The binder covers a largely nonpolar stretch of helix, with the strands and loops beside it, on the sulfurtransferase complex subunit TusB from a Halieaceae bacterium. It is a nanobody of 124 residues, numbered sequentially along the chain. All structures and all shifts in binding described here come from computation, not experiment.

Target sequence: MILHLLHNPALYRDCAALLTEHDTLLLLDDATDDTFIRSLTHLPCAVKVLDSADSRTKGQPLEPQRITVDEWVRLVIAHRHSMTWG

Starting nanobody: QVQLQESGGGLVQAGGSLRLSCAASGRTSSLFIMGWFRQAPGKEREFVAAVLTKYGNTYYADSVKGRFTISRDNAKNTVFLQMNSLKPEDTAVYYCAGAKRLSGGLDEDGMDYWGKGTQVTVSS

Folding the sequences together gives this model.
């Protein structure tokens, strides 16, 4: 059960290749971009995004759960293992 | 890299107050977390308090909540730990710590940089 912290969309392909249904993907920094998020489909696990602005989630195949900074900290504390991308 | 230097430690009576400072120098723009840990004789080093530099959010160990306050100066290169209502069990070497990223939590293993420590002694 791994928390994947994706900061850079350019690393998405490498990150996605390691995802399992028991993992969580958290989108941070440049990976919070709406154009990038709209390009995501068919992931095996929960996807969360640090809330930076109102998103355009309607009509998207994947709708990440928006989380706060405090929720981000709690996620990191709760996971025994994490991987940072970018 | 980043260098951290603590100051403000000393001897204080129980119930008293003390303010620690930590000055950061070097590539301080790389710091995402700044915080304080402490180590009592014969014990493991433990988390006390931290602040996220970009967001300002603060976090405290349960043992110090309500008594200790972490803060930063306007230049954002110095953090402070205001310690009120001090108890003998707060006696420890206090370390400033910093990290480039929030990974692995707010524990010792998540920190990249450490100061040399400053002694705080609380007498009964």
């Amino acid at each position: 059960m791994i928390l994947h912290l994706l900061h850079n969309p350019a690393l998405y392909r490498d990150c996605a290749a390691l995802l399992t249904e028991h993992d969580t993907l958290l989108l941070l920094d440049d990976a919070t971009d709406d154009t990038f998020i709209r390009s995501l489909t068919h992931l095996p696990c929960a996807v969360k995004v640090l809330d930076s602005a109102d998103s355009r989630t309607k009509g998207q195949p994947l709708e990440p759960q928006r989380i706060t900074v405090d929720e981000w900290v709690r996620l990191v504390i709760a996971h025994r293992h994490s991987m940072t991308w970018g | 890299q980043v260098q951290l230097q603590e100051s403000g430690g000393g001897l204080v009576q129980a119930g008293g107050s003390l303010r620690l400072s930590c000055a950061a120098s070097g590539r301080t723009s790389s710091l995402f977390i700044m915080g304080w840990f402490r180590q009592a004789p014969g014990k493991e080093r433990e988390f006390v308090a931290a602040v996220l530099t970009k967001y300002g959010n603060t976090y405290y160990a349960d043992s110090v909540k309500g008594r200790f306050t972490i803060s930063r100066d306007n230049a954002k290169n110095t953090v402070f730990l205001q310690m009120n209502s001090l108890k003998p069990e707060d006696t420890a070497v206090y370390y400033c710590a910093g990290a480039k990223r929030l990974s692995g939590g707010l524990d010792e293993d998540g920190m990249d940089y450490w100061g040399k420590g400053t002694q705080v002694t609380v007498s009964s």

At the start, binder F32 in CDR1 rests on target W72. In CDR2, Y55, N57 and Y59 meet target V69, D70, W72 and V73. In CDR3, L102 lies across target W72, V73 and V76, and R101 reaches T84 and G86. Every change is made in the binder, and each variant is compared with its parent, the best design up to that point.

With Y55->F/S103->T, the modelled interaction gets weaker. In the parent, Y55 lies against target V69 and W72, while S103 in CDR3 only grazes V76 and S82. The variant loses a hydroxyl at one site and gains a methyl at the other, but it has no reliable pose to show which matters.

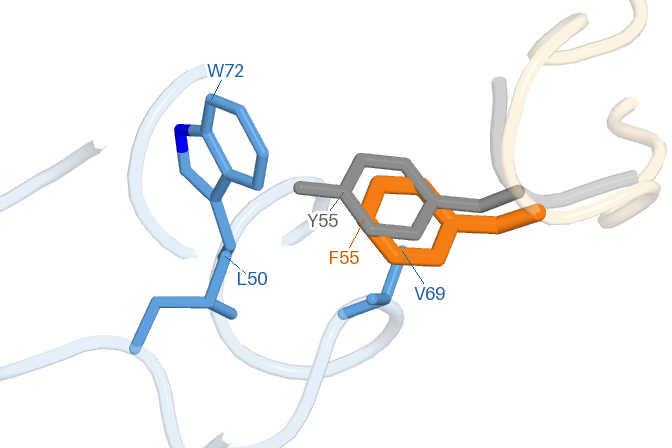
Binder Y55->F near target L50, V69 and W72, with the old side chain gray, the new one orange and target residues blue. Each close-up shows one of several predicted models, with close polar atoms joined by dashes; the description keeps to bonds found in a majority of the models.

T53->R/L102->M/S103->T also weakens the modelled interaction. Binder M102 covers target W72, V73 and V76 as leucine did, and T103 gains a backbone hydrogen bond to target S82. Neither residue at CDR2 position 53 makes lasting contact with the target, so the contacts do not explain the loss.

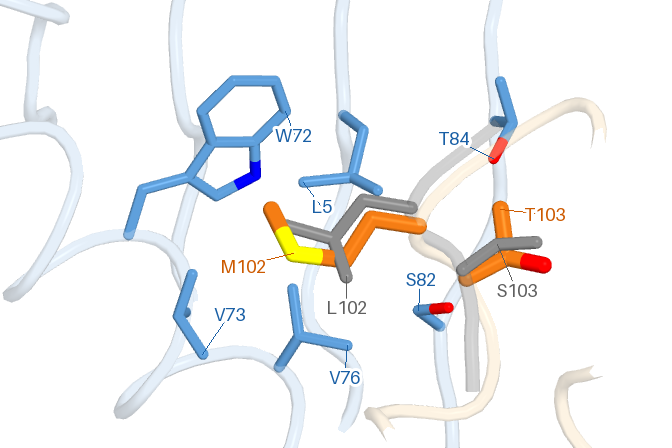
Binder L102->M/S103->T beside target W72, V73, V76, S82 and T84.

N57->I/G104->S makes the modelled interaction much weaker, and the pose becomes uncertain. Binder N57 sits against target V69 and hydrogen-bonds to D70, whereas G104 in CDR3 scarcely reaches V76 and S82. Isoleucine cannot bond to the carboxylate, a plausible cost, although the serine may contribute.

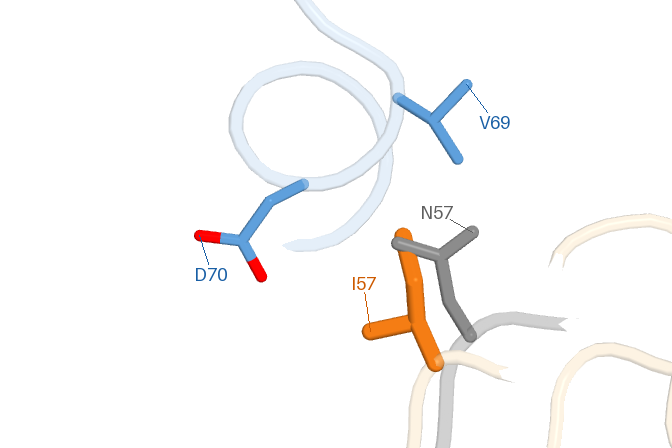
Binder N57->I beside target V69 and D70.

For K54->T/Y59->T, the modelled interaction weakens sharply. Binder K54 only brushes target D29 in the parent, but Y59 hydrogen-bonds to D70 and leans on V73. Threonine is probably too short to do both, though no dependable pose is available to confirm this.

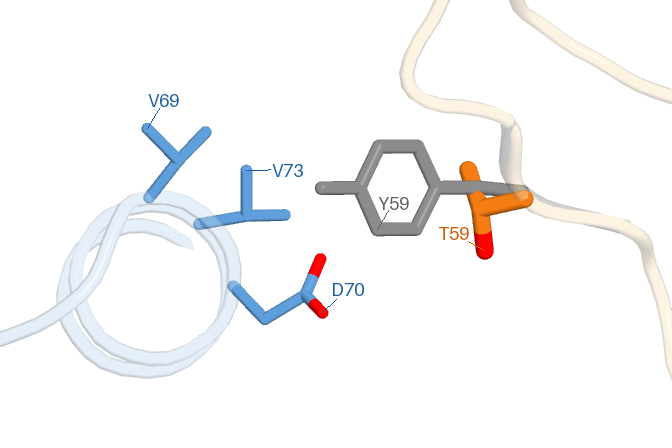
Binder Y59->T near target V69, D70 and V73, with the variant laid onto the parent's pose.

G104->T/L106->F strengthens the modelled interaction, and this variant becomes the parent. In CDR3, L106 hardly reached target V73, whereas F106 settles against it. T104 remains marginal, near target V76, and the unchanged S103 gains a backbone hydrogen bond to target S82. Fuller coverage of the nonpolar helix by the larger ring is a likely explanation, but the two changes are not tested separately.

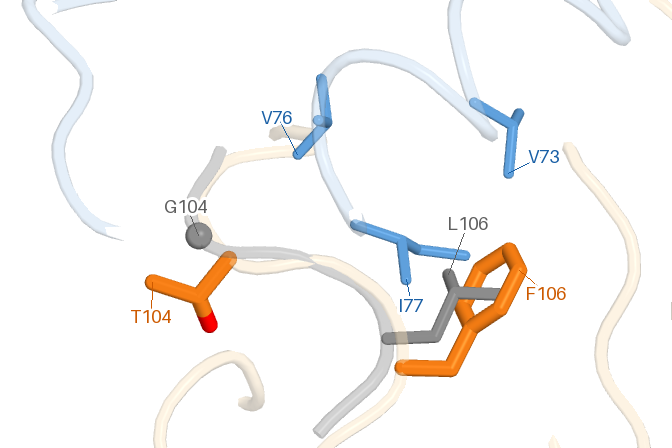
Binder L106->F/G104->T beside target V73, V76 and I77.

The modelled interaction gets much weaker with Y55->E/N57->T, and no trustworthy pose emerges. In this parent, binder Y55 lies on target L50, V69 and W72, a nonpolar patch poorly suited to a carboxylate. Threonine at 57 may also fall short of the bond that asparagine makes to target D70.

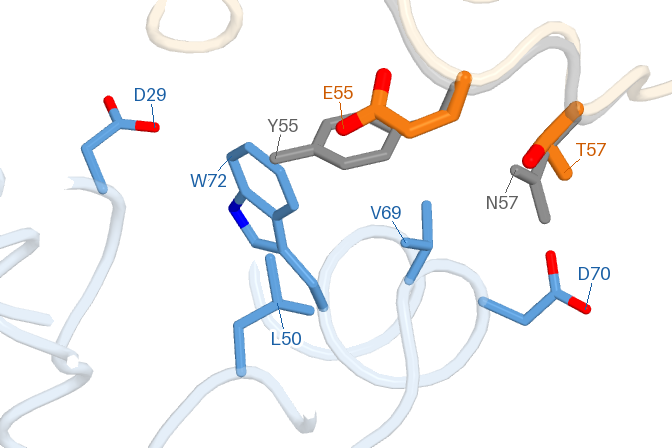
Binder Y55->E/N57->T near target L50, V69, D70 and W72, with the variant laid onto the parent's pose.

R101->Y/T104->F/F106->L likewise leaves the modelled interaction far weaker. It replaces the arginine resting on target T84, puts a bulky ring at a position that only skims V76, and removes the phenylalanine from V73. With the pose unresolved, any of these could be responsible.

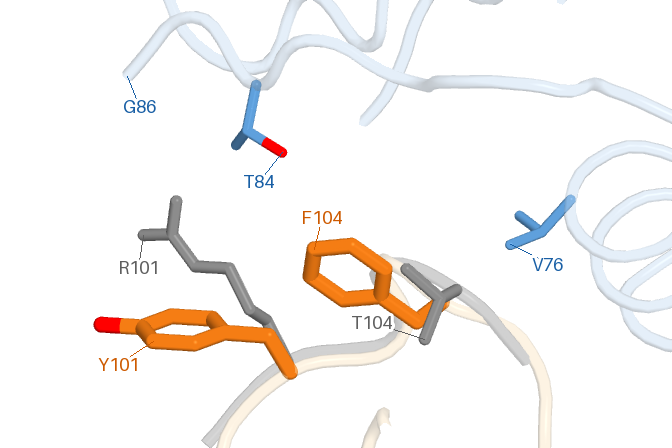
Binder R101->Y/T104->F near target V76, T84 and G86.

With F32->L/S103->T/T104->R, the modelled interaction gets stronger, and all three changes are carried forward. The changed positions keep their contacts: binder L32 on target W72, the backbone of T103 bonded to S82, and R104 just reaching V76. The new feature is a salt bridge from the unchanged binder R101 to target D29. A small adjustment of CDR3 may allow it, but no single change can be credited.

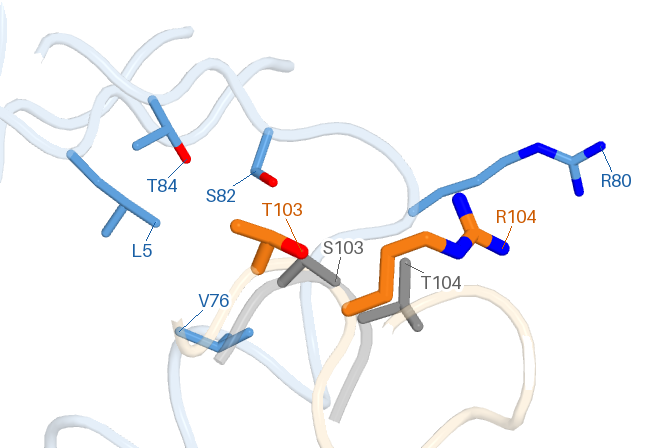
Binder S103->T/T104->R beside target V76, R80, S82 and T84.

Y55->N/N57->Q/T103->V greatly weakens the modelled interaction and yields no settled pose. The variant takes the binder's ring off target L50, V69 and W72 and lengthens the side chain that bonds to D70. Valine could in principle keep the backbone bond from position 103 to target S82, so the CDR2 changes are the likelier cause.

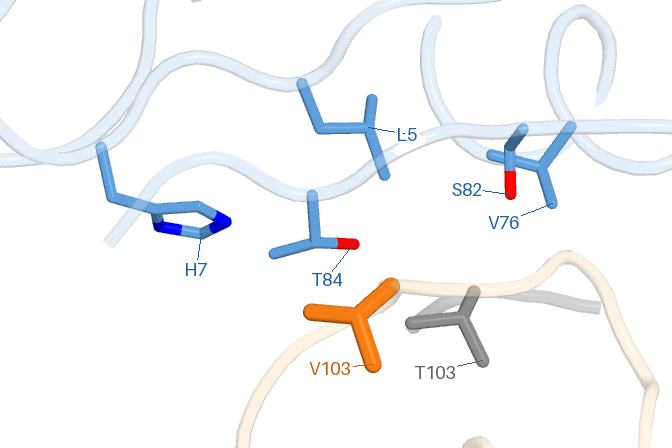
Binder T103->V near target L5, V76, S82 and T84.

A large weakening of the modelled interaction also follows Y59->N/R101->N. In the parent, binder R101 lies along target H7 and T84, pairs with D29 and hydrogen-bonds to the backbone of G86, while Y59 spans D70 and V73. The variant's pose is uncertain, but asparagine presumably lacks the reach for either role, and it has no charge to offer D29.

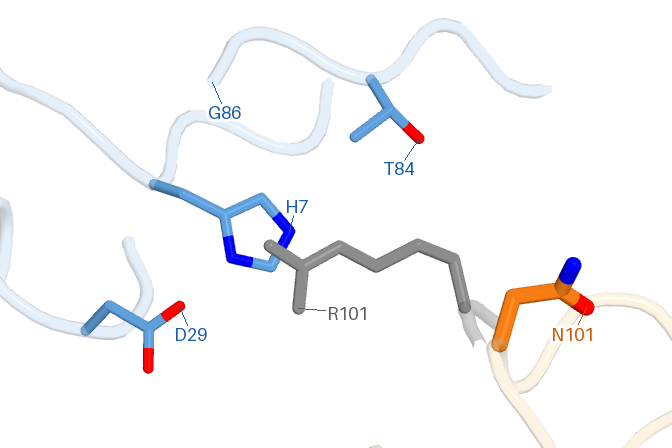
Binder R101->N near target H7, D29, T84 and G86.

Y59->T/R101->Q makes the modelled interaction much weaker as well, again without a reliable pose. Glutamine is longer than asparagine but still cannot form a salt bridge with target D29, and threonine lacks the ring that lay on V73. Because both positions change together, their separate costs remain unknown.

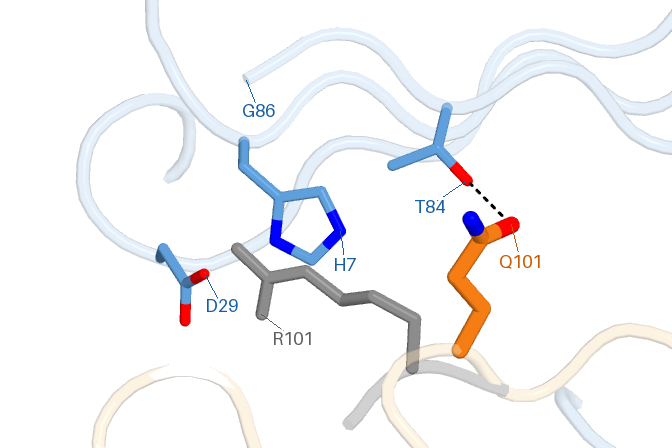
Binder R101->Q near target H7, D29, T84 and G86.

Under L52->G/T103->S, the modelled interaction becomes far weaker and the pose is undetermined. Binder L52 makes only glancing contact with target V69 and V73, and serine at 103 bonded to target S82 in an earlier parent. These contacts do not account for so large a loss. One possibility is that L52 supports the shape of CDR2, which glycine would loosen.

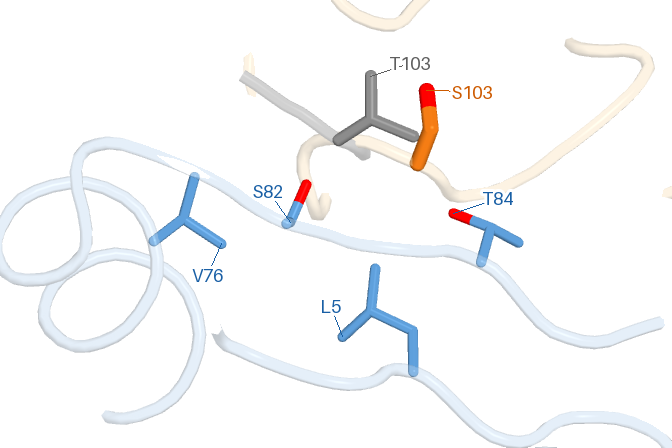
Binder T103->S near target L5, V76, S82 and T84.

L52->A/Y55->P weakens the modelled interaction severely. Alanine trims the side chain near target V69 and V73, while proline removes the aromatic ring from L50, V69 and W72 and restricts the binder's backbone. Lost packing and a distorted CDR2 are both plausible, since no firm pose is obtained.

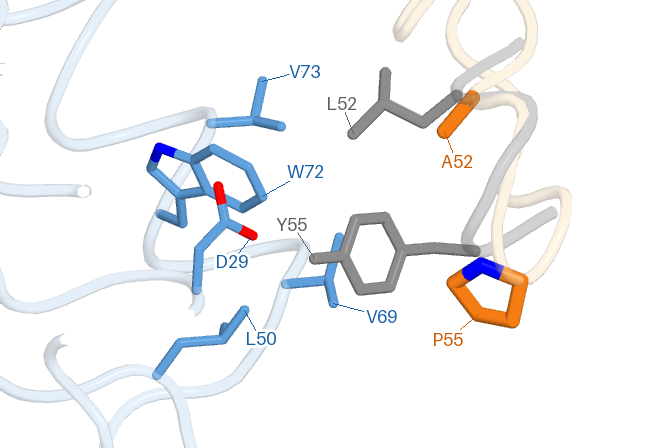
Binder Y55->P/L52->A near target L50, V69, W72 and V73, with the variant laid onto the parent's pose.

With R101->S/T103->S, the modelled interaction is again much weaker. Binder S101 holds none of the arginine's contacts with target H7, D29, T84 and G86. S103 loses the backbone bond to target S82 and only skims L5, V76, S82 and T84. Serine at 103 made that bond earlier with R101 present, which suggests that the arginine helps hold this part of CDR3 in place.

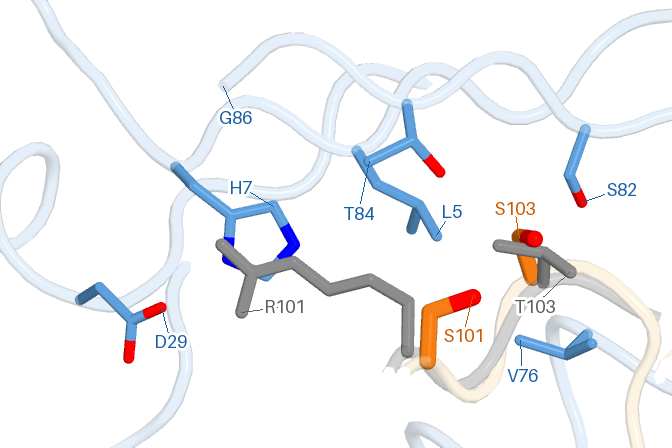
Binder T103->S/R101->S near target H7, D29, S82, T84 and G86.

N57->K/Y59->R produces a far weaker modelled interaction and no dependable pose. Both binder residues hydrogen-bond to target D70 in the parent, so positive charges might seem suitable. The long, flexible replacements may instead miss that geometry, give up packing on target V69 and V73, or be repelled by the target's nearby R74.

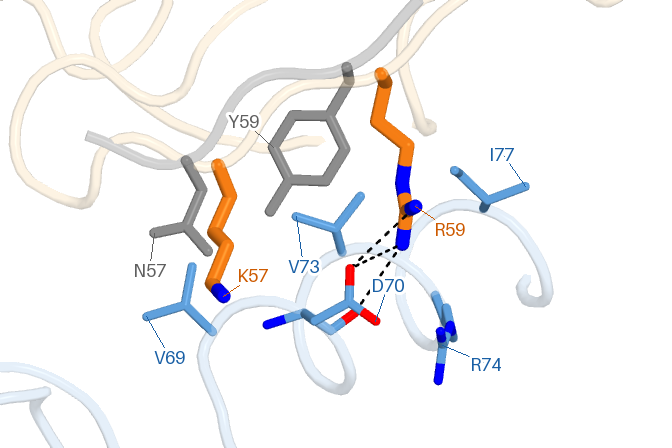
Binder Y59->R/N57->K near target V69, D70, V73 and R74.

The modelled interaction gets weaker with L32->M/Y55->F. Binder M32 still rests on target W72, and F55 still covers L50, V69 and W72, so the contacts offer no explanation. Both variants carrying F55 fare worse than their parents, which hints that the tyrosine hydroxyl matters, though each includes another change.

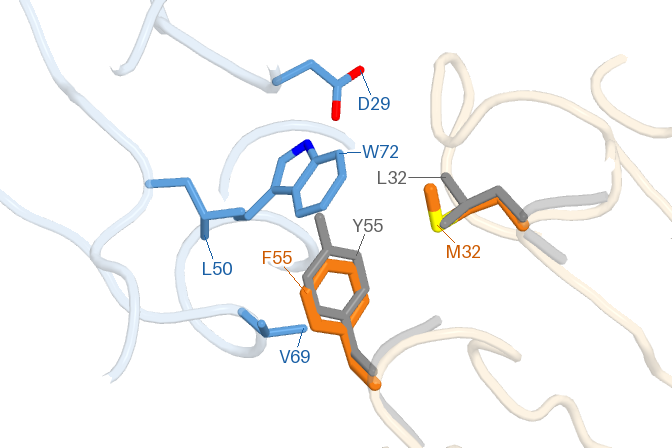
Binder Y55->F/L32->M beside target D29, L50, V69 and W72.

I33->L/L102->M makes the modelled interaction stronger, and both changes are kept. Position 33 in CDR1 has no persistent target contact before or after, and M102 covers target W72, V73 and V76 as leucine did. Binder T103 trades its backbone bond to target S82 for packing on S82 and a hydrogen bond to T84, while R101 loses its salt bridge to D29. The gain may reflect a reseating of CDR3. Since M102 also appeared in a weaker variant, methionine cannot be called better in itself.

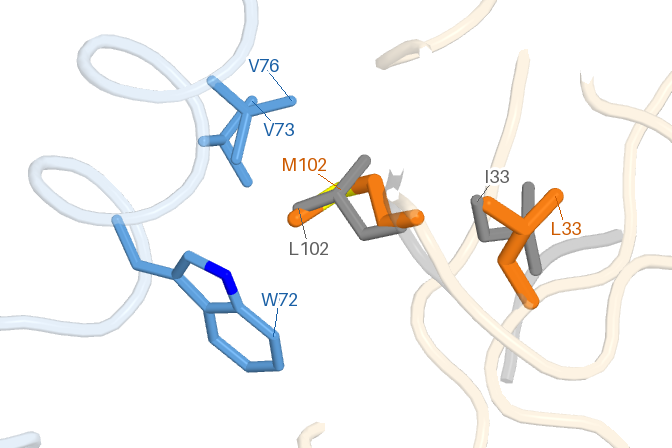
Binder L102->M/I33->L, shown with target W72, V73 and V76.

This variant is the best design overall. It differs from the start by F32->L/I33->L/L102->M/S103->T/G104->R/L106->F, and its modelled interaction is much stronger, although the predicted interface is only moderately certain. In this model, binder K54 supplies the salt bridge to target D29, and F106 lies on both V73 and I77.

Final nanobody: QVQLQESGGGLVQAGGSLRLSCAASGRTSSLLLMGWFRQAPGKEREFVAAVLTKYGNTYYADSVKGRFTISRDNAKNTVFLQMNSLKPEDTAVYYCAGAKRMTRGFDEDGMDYWGKGTQVTVSS

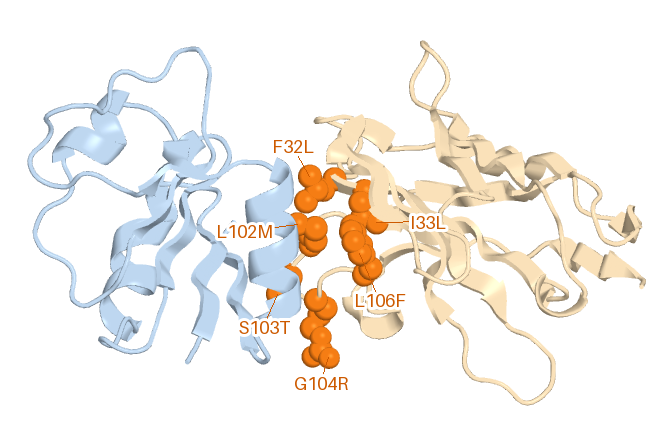
The whole final complex, with the target pale blue, the binder pale orange and the side chains that differ from the start as orange spheres.

The predictions favor a binder that covers the target's helix with nonpolar side chains and meets the polar groups at its edges. Target W72, V73, V76 and I77 suit leucine or phenylalanine at binder position 32, leucine or methionine at 102, and phenylalanine at 106. CDR2 does best unchanged, with Y55 on target L50, V69 and W72, and with N57 and Y59 hydrogen-bonding to D70. On the strand side, the models favor the long R101 reaching target H7, T84 and G86, and a small hydroxyl-bearing residue, threonine in the best design, at 103 beside S82 and T84. Target D29 can pair with either R101 or K54, while binder position 104 stays peripheral and accepts glycine, threonine or arginine. Although every variant combines changes, the predictions argue against replacing R101 or either CDR2 tyrosine, shrinking L52, or swapping the neutral partners of D70 for long, positively charged side chains.